Q: A tryptophan sits beside a methionine on the strands that form this site. The target is an acetyltransferase-like isoleucine patch superfamily enzyme from Chitinophaga ginsengisoli, with this sequence: MVANTKRAMEITDRINRLTFNDADEIRALFSELICKSVDKNFLLLPPFYTAGGDEIRVGRNVFINQNCTLYDLGGLDIGDDVMIGPNVSIITTGHPLDPSPRRAVTIGRPIVIEKNVWIAASTTIIGGDDRSKLSCSYRRCGHQGRSRECACWWKSRACYS

The starting design is a 63-residue minibinder: MLDLIKVMMRFIKERIDEEEENGGDPEEIKEEKKQFKKLEKMLKNGELDELLAAVIQMMQSMM

Backbone model:
């Protein structure tokens, strides 16, 4: 736990010293952060913050805008063709494993951002205590019988379960 | 990177169309359509580095 947090902070410190013109280097550092390869079309604009990073999965053609915080302790799966607006917070609910033999530790609930979703600026997505996966999908907002399906893409809106 | 830009432009177009369908501000929609046509021209001209920056800027302005 502490060692992984320190590792993640050191990597994000390096990412956060880079700019728009350093996309290949940022992609390499992000791959190191999440301990997985990333798609060559992946684009992230610093600054970026995470808890550990190693519970993040990203699909193809993902864009993450500036000042996002993805706290991944419960697992975070980002689908293909997802656009994440600036200043977005995605917080998986999770508890660290307790080494005490007297306590059960609840592992956090994963959040799934489905493919083809645009998360609006300043959205906060928080997982609940429910053991089911949480998901967020793009919905059109309108008054033509579909207005109640809109959740994740409007400014100041968030996906909940 | 071209694939990412195309995905971004698809989202922009879909949002403009939705705003128009939902009775959004006509002057704002007109300006957005004008800006999107500029992005399409940059794509046709092969100005990909400039296009990526312009697409990101337009997405930010639509939030």

What kind of evidence tells us how its variants fare?

A: Every structure and every change in binding described here is a computational prediction, with no measurement behind it. Each variant is compared with the parent sequence, meaning the best design up to that point.

Q: In the binder's first helix, M8 rests against target F63 and M83, and R15 against target W118. In your view, does M8->S + R15->G push affinity up or down?

A: Far down, by prediction. No reliable bound arrangement emerges. Serine probably gives up hydrophobic contact and glycine may loosen the helix, but their effects can't be separated.

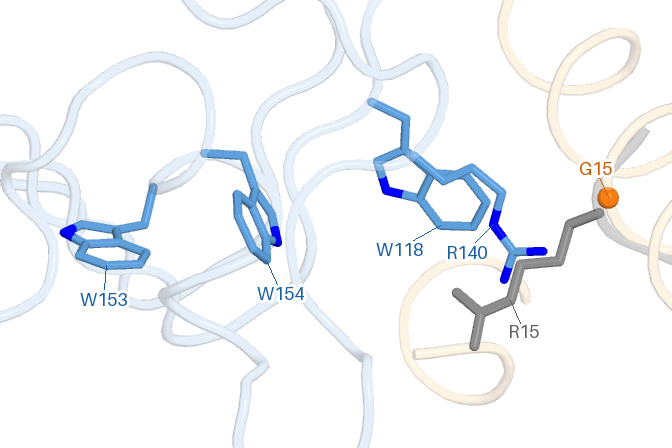
R15->G is shown near target W118, R140, W153 and W154, with the old side chain in gray, the new residue in orange and the target's residues in blue. Only one of the repeated predictions is pictured each time, with dashes for its possible hydrogen bonds; the description keeps to bonds found in a majority of the models.

Q: Binder R10 forms a salt bridge with target D81 and a hydrogen bond with target N116. What happens to binding with M8->I + R10->Q?

A: It is predicted to deteriorate sharply, again without a dependable pose. Glutamine lacks the charge for that bridge, and branched isoleucine may fit poorly where flexible methionine lies.

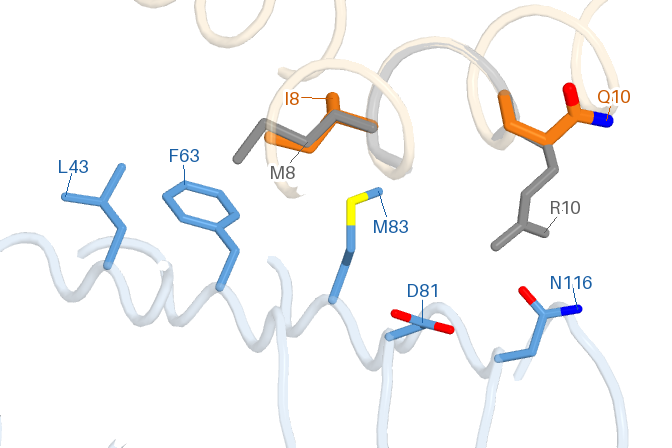
M8->I + R10->Q is shown with target L43, F63, D81, M83 and N116.

Q: Binder L4 nestles among target N41, L43, N61 and M83, while E18 meets target C141 and E21 has no lasting partner. Does L4->I + E18->Q + E21->Q enhance binding?

A: No, it reduces predicted binding. I4 trades target M83 for F63, and Q18 only grazes target G142. Side-chain shape at position 4 may matter, though the lost negative charges could too.

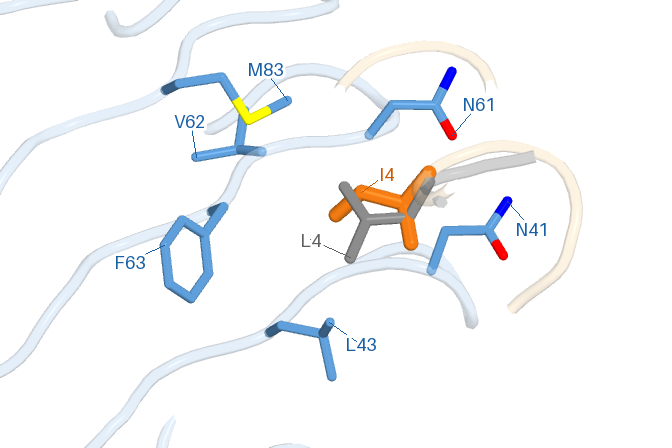
L4->I is shown among target N41, L43, N61, V62, F63 and M83.

Q: Binder F11 lies across target M83, N116, V117 and W118. Which way would you expect F11->A + R15->E + E21->D to move affinity?

A: Down, in the model. A11 keeps only target W118, and binder L4 loses target M83. E15 stays against target W118 and gains a salt bridge to R139, while D21 remains unengaged. The new bridge apparently can't make up for removing the ring.

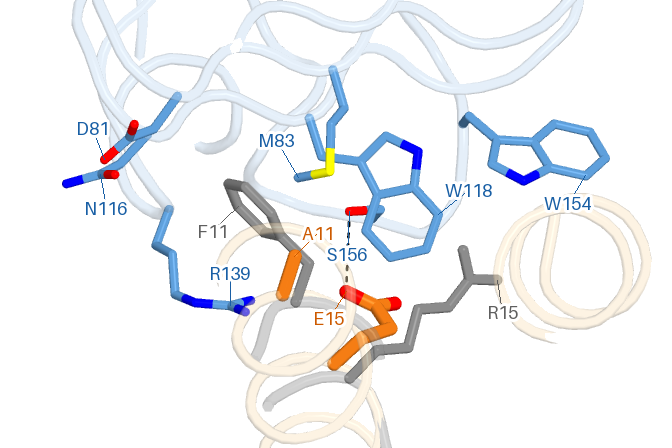
F11->A + R15->E is shown with target M83, N116, W118 and R139.

Q: The backbone of binder M1 hydrogen-bonds to target N41, and D3 brushes target N41 and N61. How does binding respond to M1->L + D3->N + L4->F?

A: It is expected to weaken greatly. With no trustworthy pose, contacts can't explain why, although phenylalanine may be too bulky for the space L4 occupies.

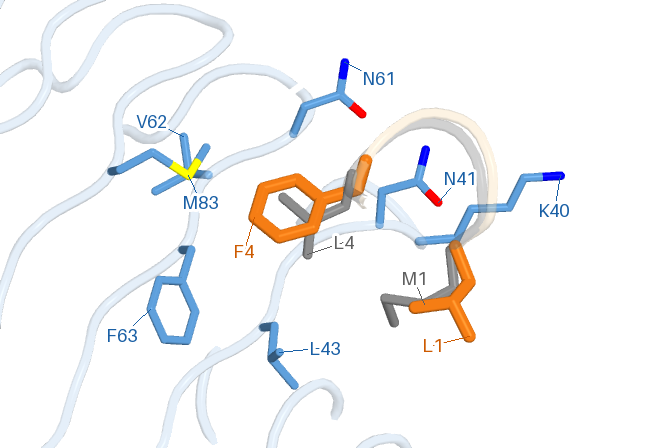
L4->F and M1->L are overlaid on the parent sequence's pose, near target N41, L43, N61, F63 and M83.

Q: In the binder's third helix, Q60 hydrogen-bonds to target N65. Does Q60->D strengthen binding?

A: Yes, predicted binding improves, and this edit is carried forward. D60 keeps that bond, and binder M63 gains contact with target A120. The shorter, charged side chain may be a better hydrogen-bond acceptor for the asparagine.

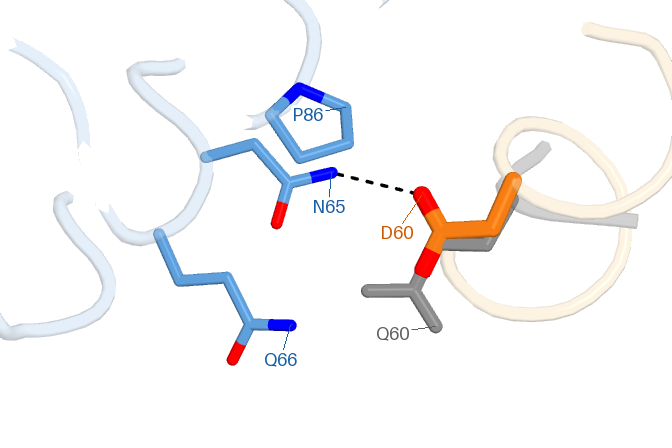
Q60->D is shown beside target N65, Q66 and P86.

Q: Binder R15 leans on target W118, and M63 now touches target W118, A120 and A121. Would R15->Y + M63->S raise or lower affinity?

A: Raise it, the model says, so both edits join the parent sequence. The binder shifts, with Y15 against target R140 and H143, and S63 hydrogen-bonded to the backbone of target A121. A small hydroxyl side chain plausibly suits that loop, but either edit could supply the gain.

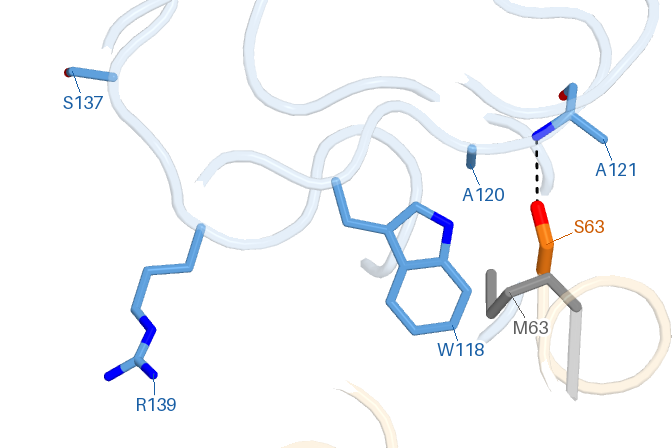
M63->S is shown with target W118, A120, A121, S137 and R139.

Q: Binder E18 now forms a salt bridge with target R140, M1 still bonds to target N41, and E28 has no regular partner. What does M1->A + E18->Q + E28->D do?

A: Predicted binding stays about level, and the edits aren't kept. A1 retains the backbone bond, which needs no particular side chain. Q18 only skims target R140 and D28 stays unengaged, suggesting that this bridge adds little.

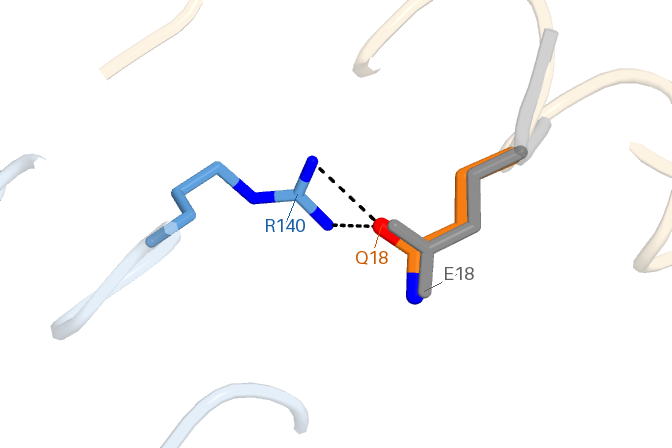
E18->Q is shown next to target R140.

Q: Binder D3 lightly touches target N41 and N61, while E27 and A53 make no consistent contact. Does D3->S + E27->K + A53->R enhance binding?

A: Yes, by prediction, and all three enter the parent sequence. S3 hydrogen-bonds to target N61. R53 lies against target F20 and hydrogen-bonds to target N21, and binder I56 also reaches F20. K27 finds no partner, so the other two edits are likelier contributors, though neither is isolated.

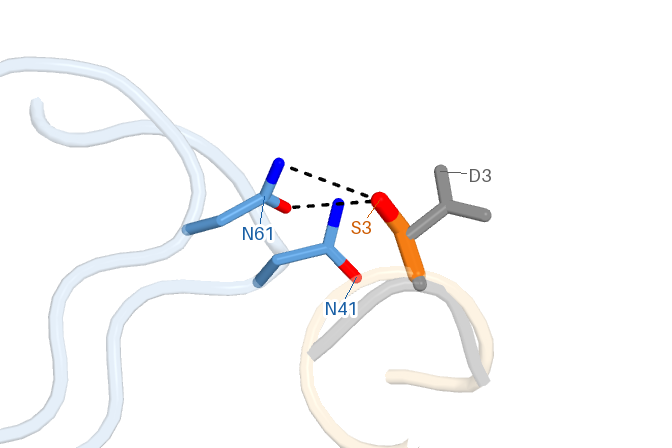
D3->S is shown with target N41 and N61.

Q: Binder I56 sits against target F20, L45 and F63, whereas E19 has no stable contact. Do you see E19->D + I56->V pushing affinity up or down?

A: Neither, it seems from the model, so the parent sequence stands. V56 loses target L45 but holds both rings, D19 stays unengaged, and binder M1 settles against target N41. A smaller hydrophobic residue seems tolerable at 56.

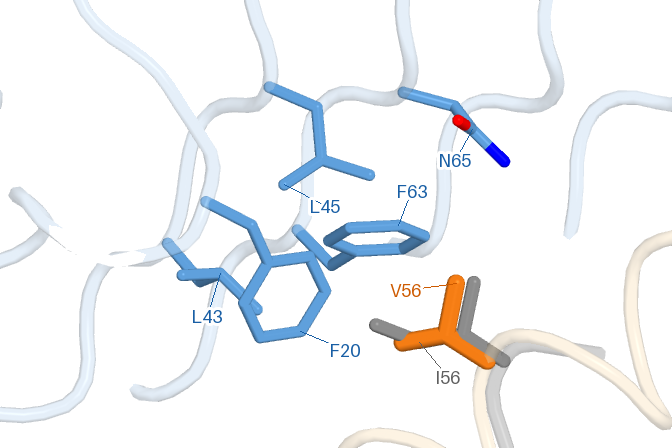
I56->V is shown among target F20, L43, L45, F63 and N65.

Q: Binder V7, a turn along from L4, touches target N61, D81 and M83, and E14 forms a salt bridge with target R139. What happens with L4->E + V7->K + E14->D?

A: Computed binding falls steeply, and no convincing pose is found. Placing charges against the hydrophobic patch around target M83 is a likely cause, though shortening E14 might also disturb its bridge.

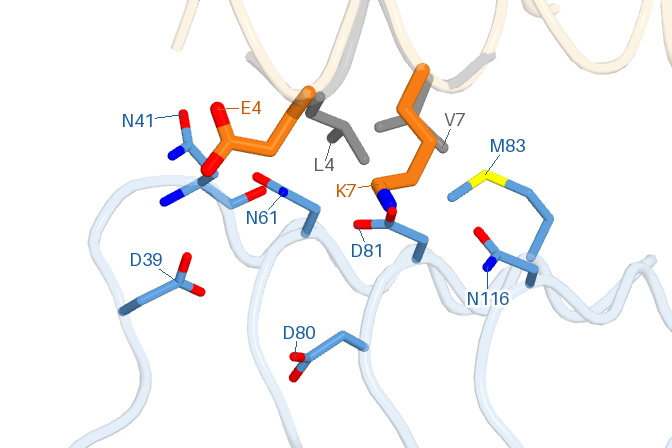
L4->E and V7->K are overlaid on the parent sequence's pose, near target N41, N61, D81 and M83.

Q: Does E14->F + I56->V, which changes the partners of target R139 and L45, improve binding?

A: No, modelled binding drops. F14 finds no lasting contact, and V56 again holds target F20 and F63. Since I56->V looks tolerable in the earlier variant, the lost salt bridge is the likelier cost.

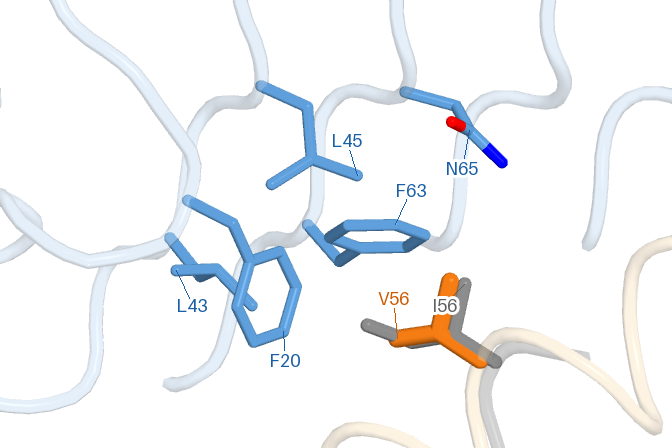
I56->V is shown in this variant with target F20, L43, L45, F63 and N65.

Q: Binder M1 bonds to target N41, V7 covers target N61, D81 and M83, and R53 engages target F20 and N21. Where does M1->Q + V7->I + R53->E send affinity?

A: Down, according to the prediction. Q1 and I7 keep the same partners, but E53 loses the bond to target N21. The binder moves, separating its S3, L4 and R10 from their respective interactions with target N61, N41 and D81. Extra bulk at 7 or the reversed charge at 53 could be responsible.

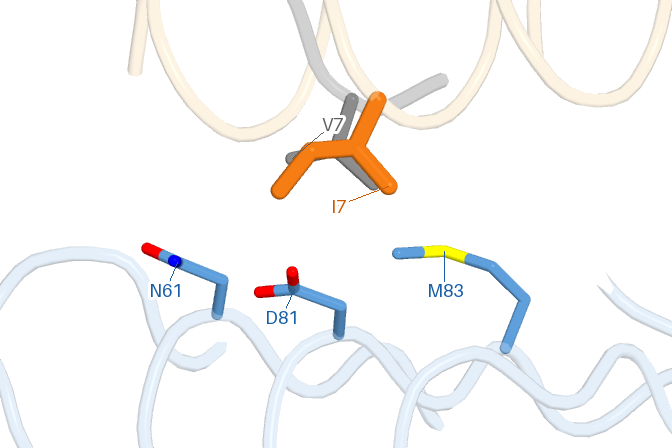
V7->I is shown with target N61, D81 and M83.

Q: Binder F11 and M59 both contact target M83 and W118, and E14 pairs with target R139. What becomes of binding with F11->M + E14->Y + M59->F?

A: It is predicted to deteriorate. M11 loses target W118, Y14 has no steady partner, and F59 keeps the old contacts. The pose changes, and binder S63 loses its hydrogen bond. The missing bridge may again matter, but no edit can be singled out.

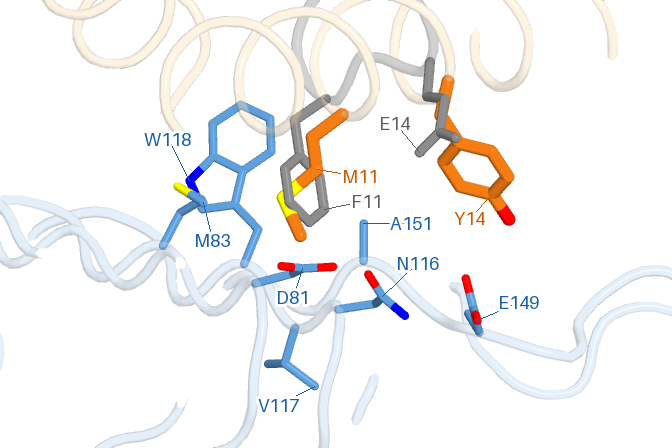
F11->M + E14->Y is shown with target D81, M83, N116, V117 and W118.

Q: Binder L2 just grazes target N41. Does L2->T + F11->M + R53->M, which also alters partners of target W118 and F20, enhance binding?

A: No, predicted binding is essentially unaltered, and the parent sequence stays. T2 still grazes target N41, M11 touches target D81, M83, N116 and W118, and M53 keeps target F20 without bonding to N21. Binder M62 gains target W118 as I56 loses target F20. Methionine may preserve enough hydrophobic surface at both positions.

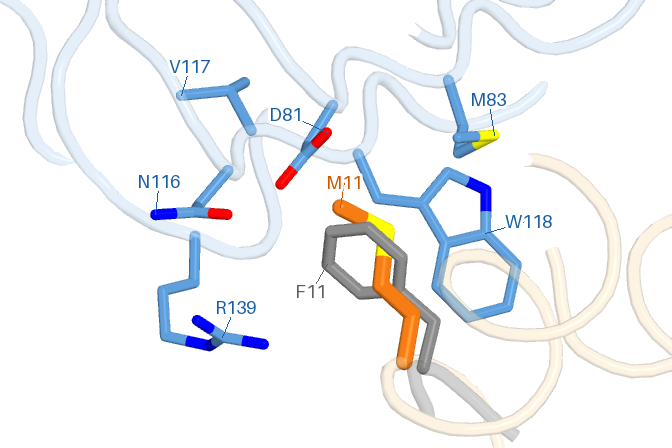
F11->M is shown among target D81, M83, N116, V117, W118 and R139.

Q: Binder V7 and F11 share target M83. What is your reading of V7->K + F11->I, up or down?

A: Predicted affinity goes far down. K7 forms a salt bridge with target D81, while binder R10 loses its bonds to D81 and N116. I11 keeps only target M83 and W118, and in the shifted pose binder S3 switches from target N61 to N41. Lysine may be displacing an existing partner while hydrophobic coverage shrinks.

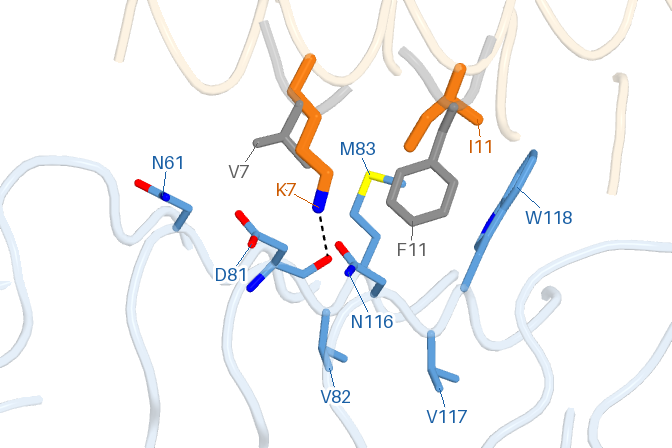
V7->K + F11->I is shown with target N61, D81, M83, N116 and W118.

Q: What happens when M1->K alone changes the residue bonded to target N41?

A: Binding is expected to stay level, and the edit isn't retained. K1 makes the same backbone bond, so the side chain probably matters little.

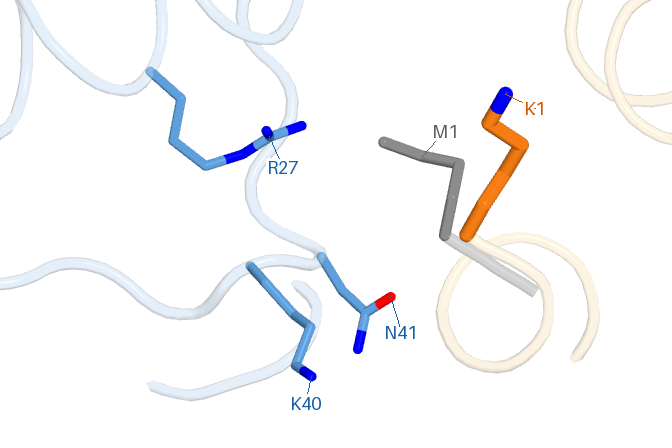
M1->K is shown near target R27, K40 and N41.

Q: Binder I56 contacts target F20, L45 and F63, and S63 bonds to target A121. Does I56->R + S63->A enhance binding?

A: No, it greatly reduces predicted binding. R56 keeps only target L45, binder R53 loses target F20 and N21, and A63 scarcely reaches target A121. A charge probably suits this aromatic patch poorly, and removing the hydroxyl may add to the loss.

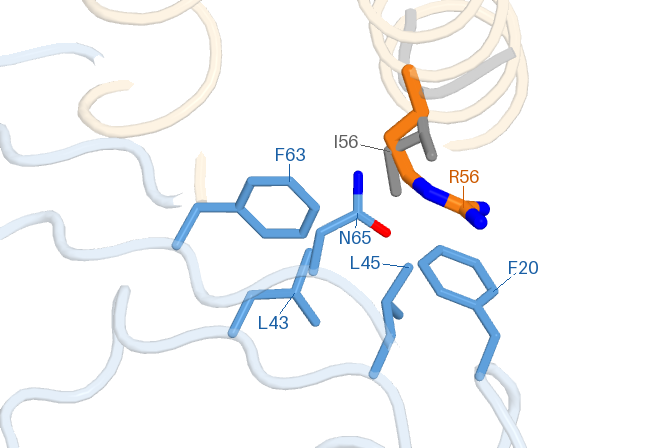
I56->R is shown among target F20, L43, L45, F63 and N65.

Q: Which design comes out best overall?

A: The one carrying D3->S + R15->Y + E27->K + A53->R + Q60->D + M63->S. It has a confidently modelled interface and is predicted to bind far better than the start: MLSLIKVMMRFIKEYIDEEEENGGDPKEIKEEKKQFKKLEKMLKNGELDELLRAVIQMMDSMS

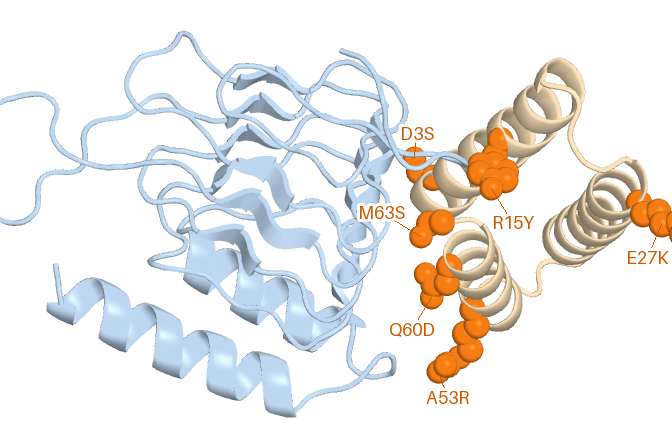
The whole complex is shown with the target in pale blue, the binder in pale orange and the side chains that differ from the start as orange spheres.

Q: So what does this target want from a binder?

A: The predictions favor a hydrophobic core contributed by two helices. Binder L4, V7, M8, F11 and M59 surround target M83, with F11 and M59 also on W118, while binder L52 and I56 cover the patch around target F20. Methionine at 11 and valine at 56 can be tolerated, without evident gain.

Around that core, they favor R10 and E14 paired with target D81 and R139, and short hydrogen-bonding side chains at 3, 60 and 63 facing target N61, N65 and A121. Binder R53 spans target F20 and N21, and Y15 rests on target W118 and W154 in the final model. Among the retained edits, only Q60->D has support on its own.

Position 1 is permissive. The variants predicted to fare worst put charges at 4, 7 or 56, enlarge L4 or replace M8. Although each carries other edits too, those changes look best avoided, along with cutting F11 down to alanine or giving up the salt bridges at 10 and 14.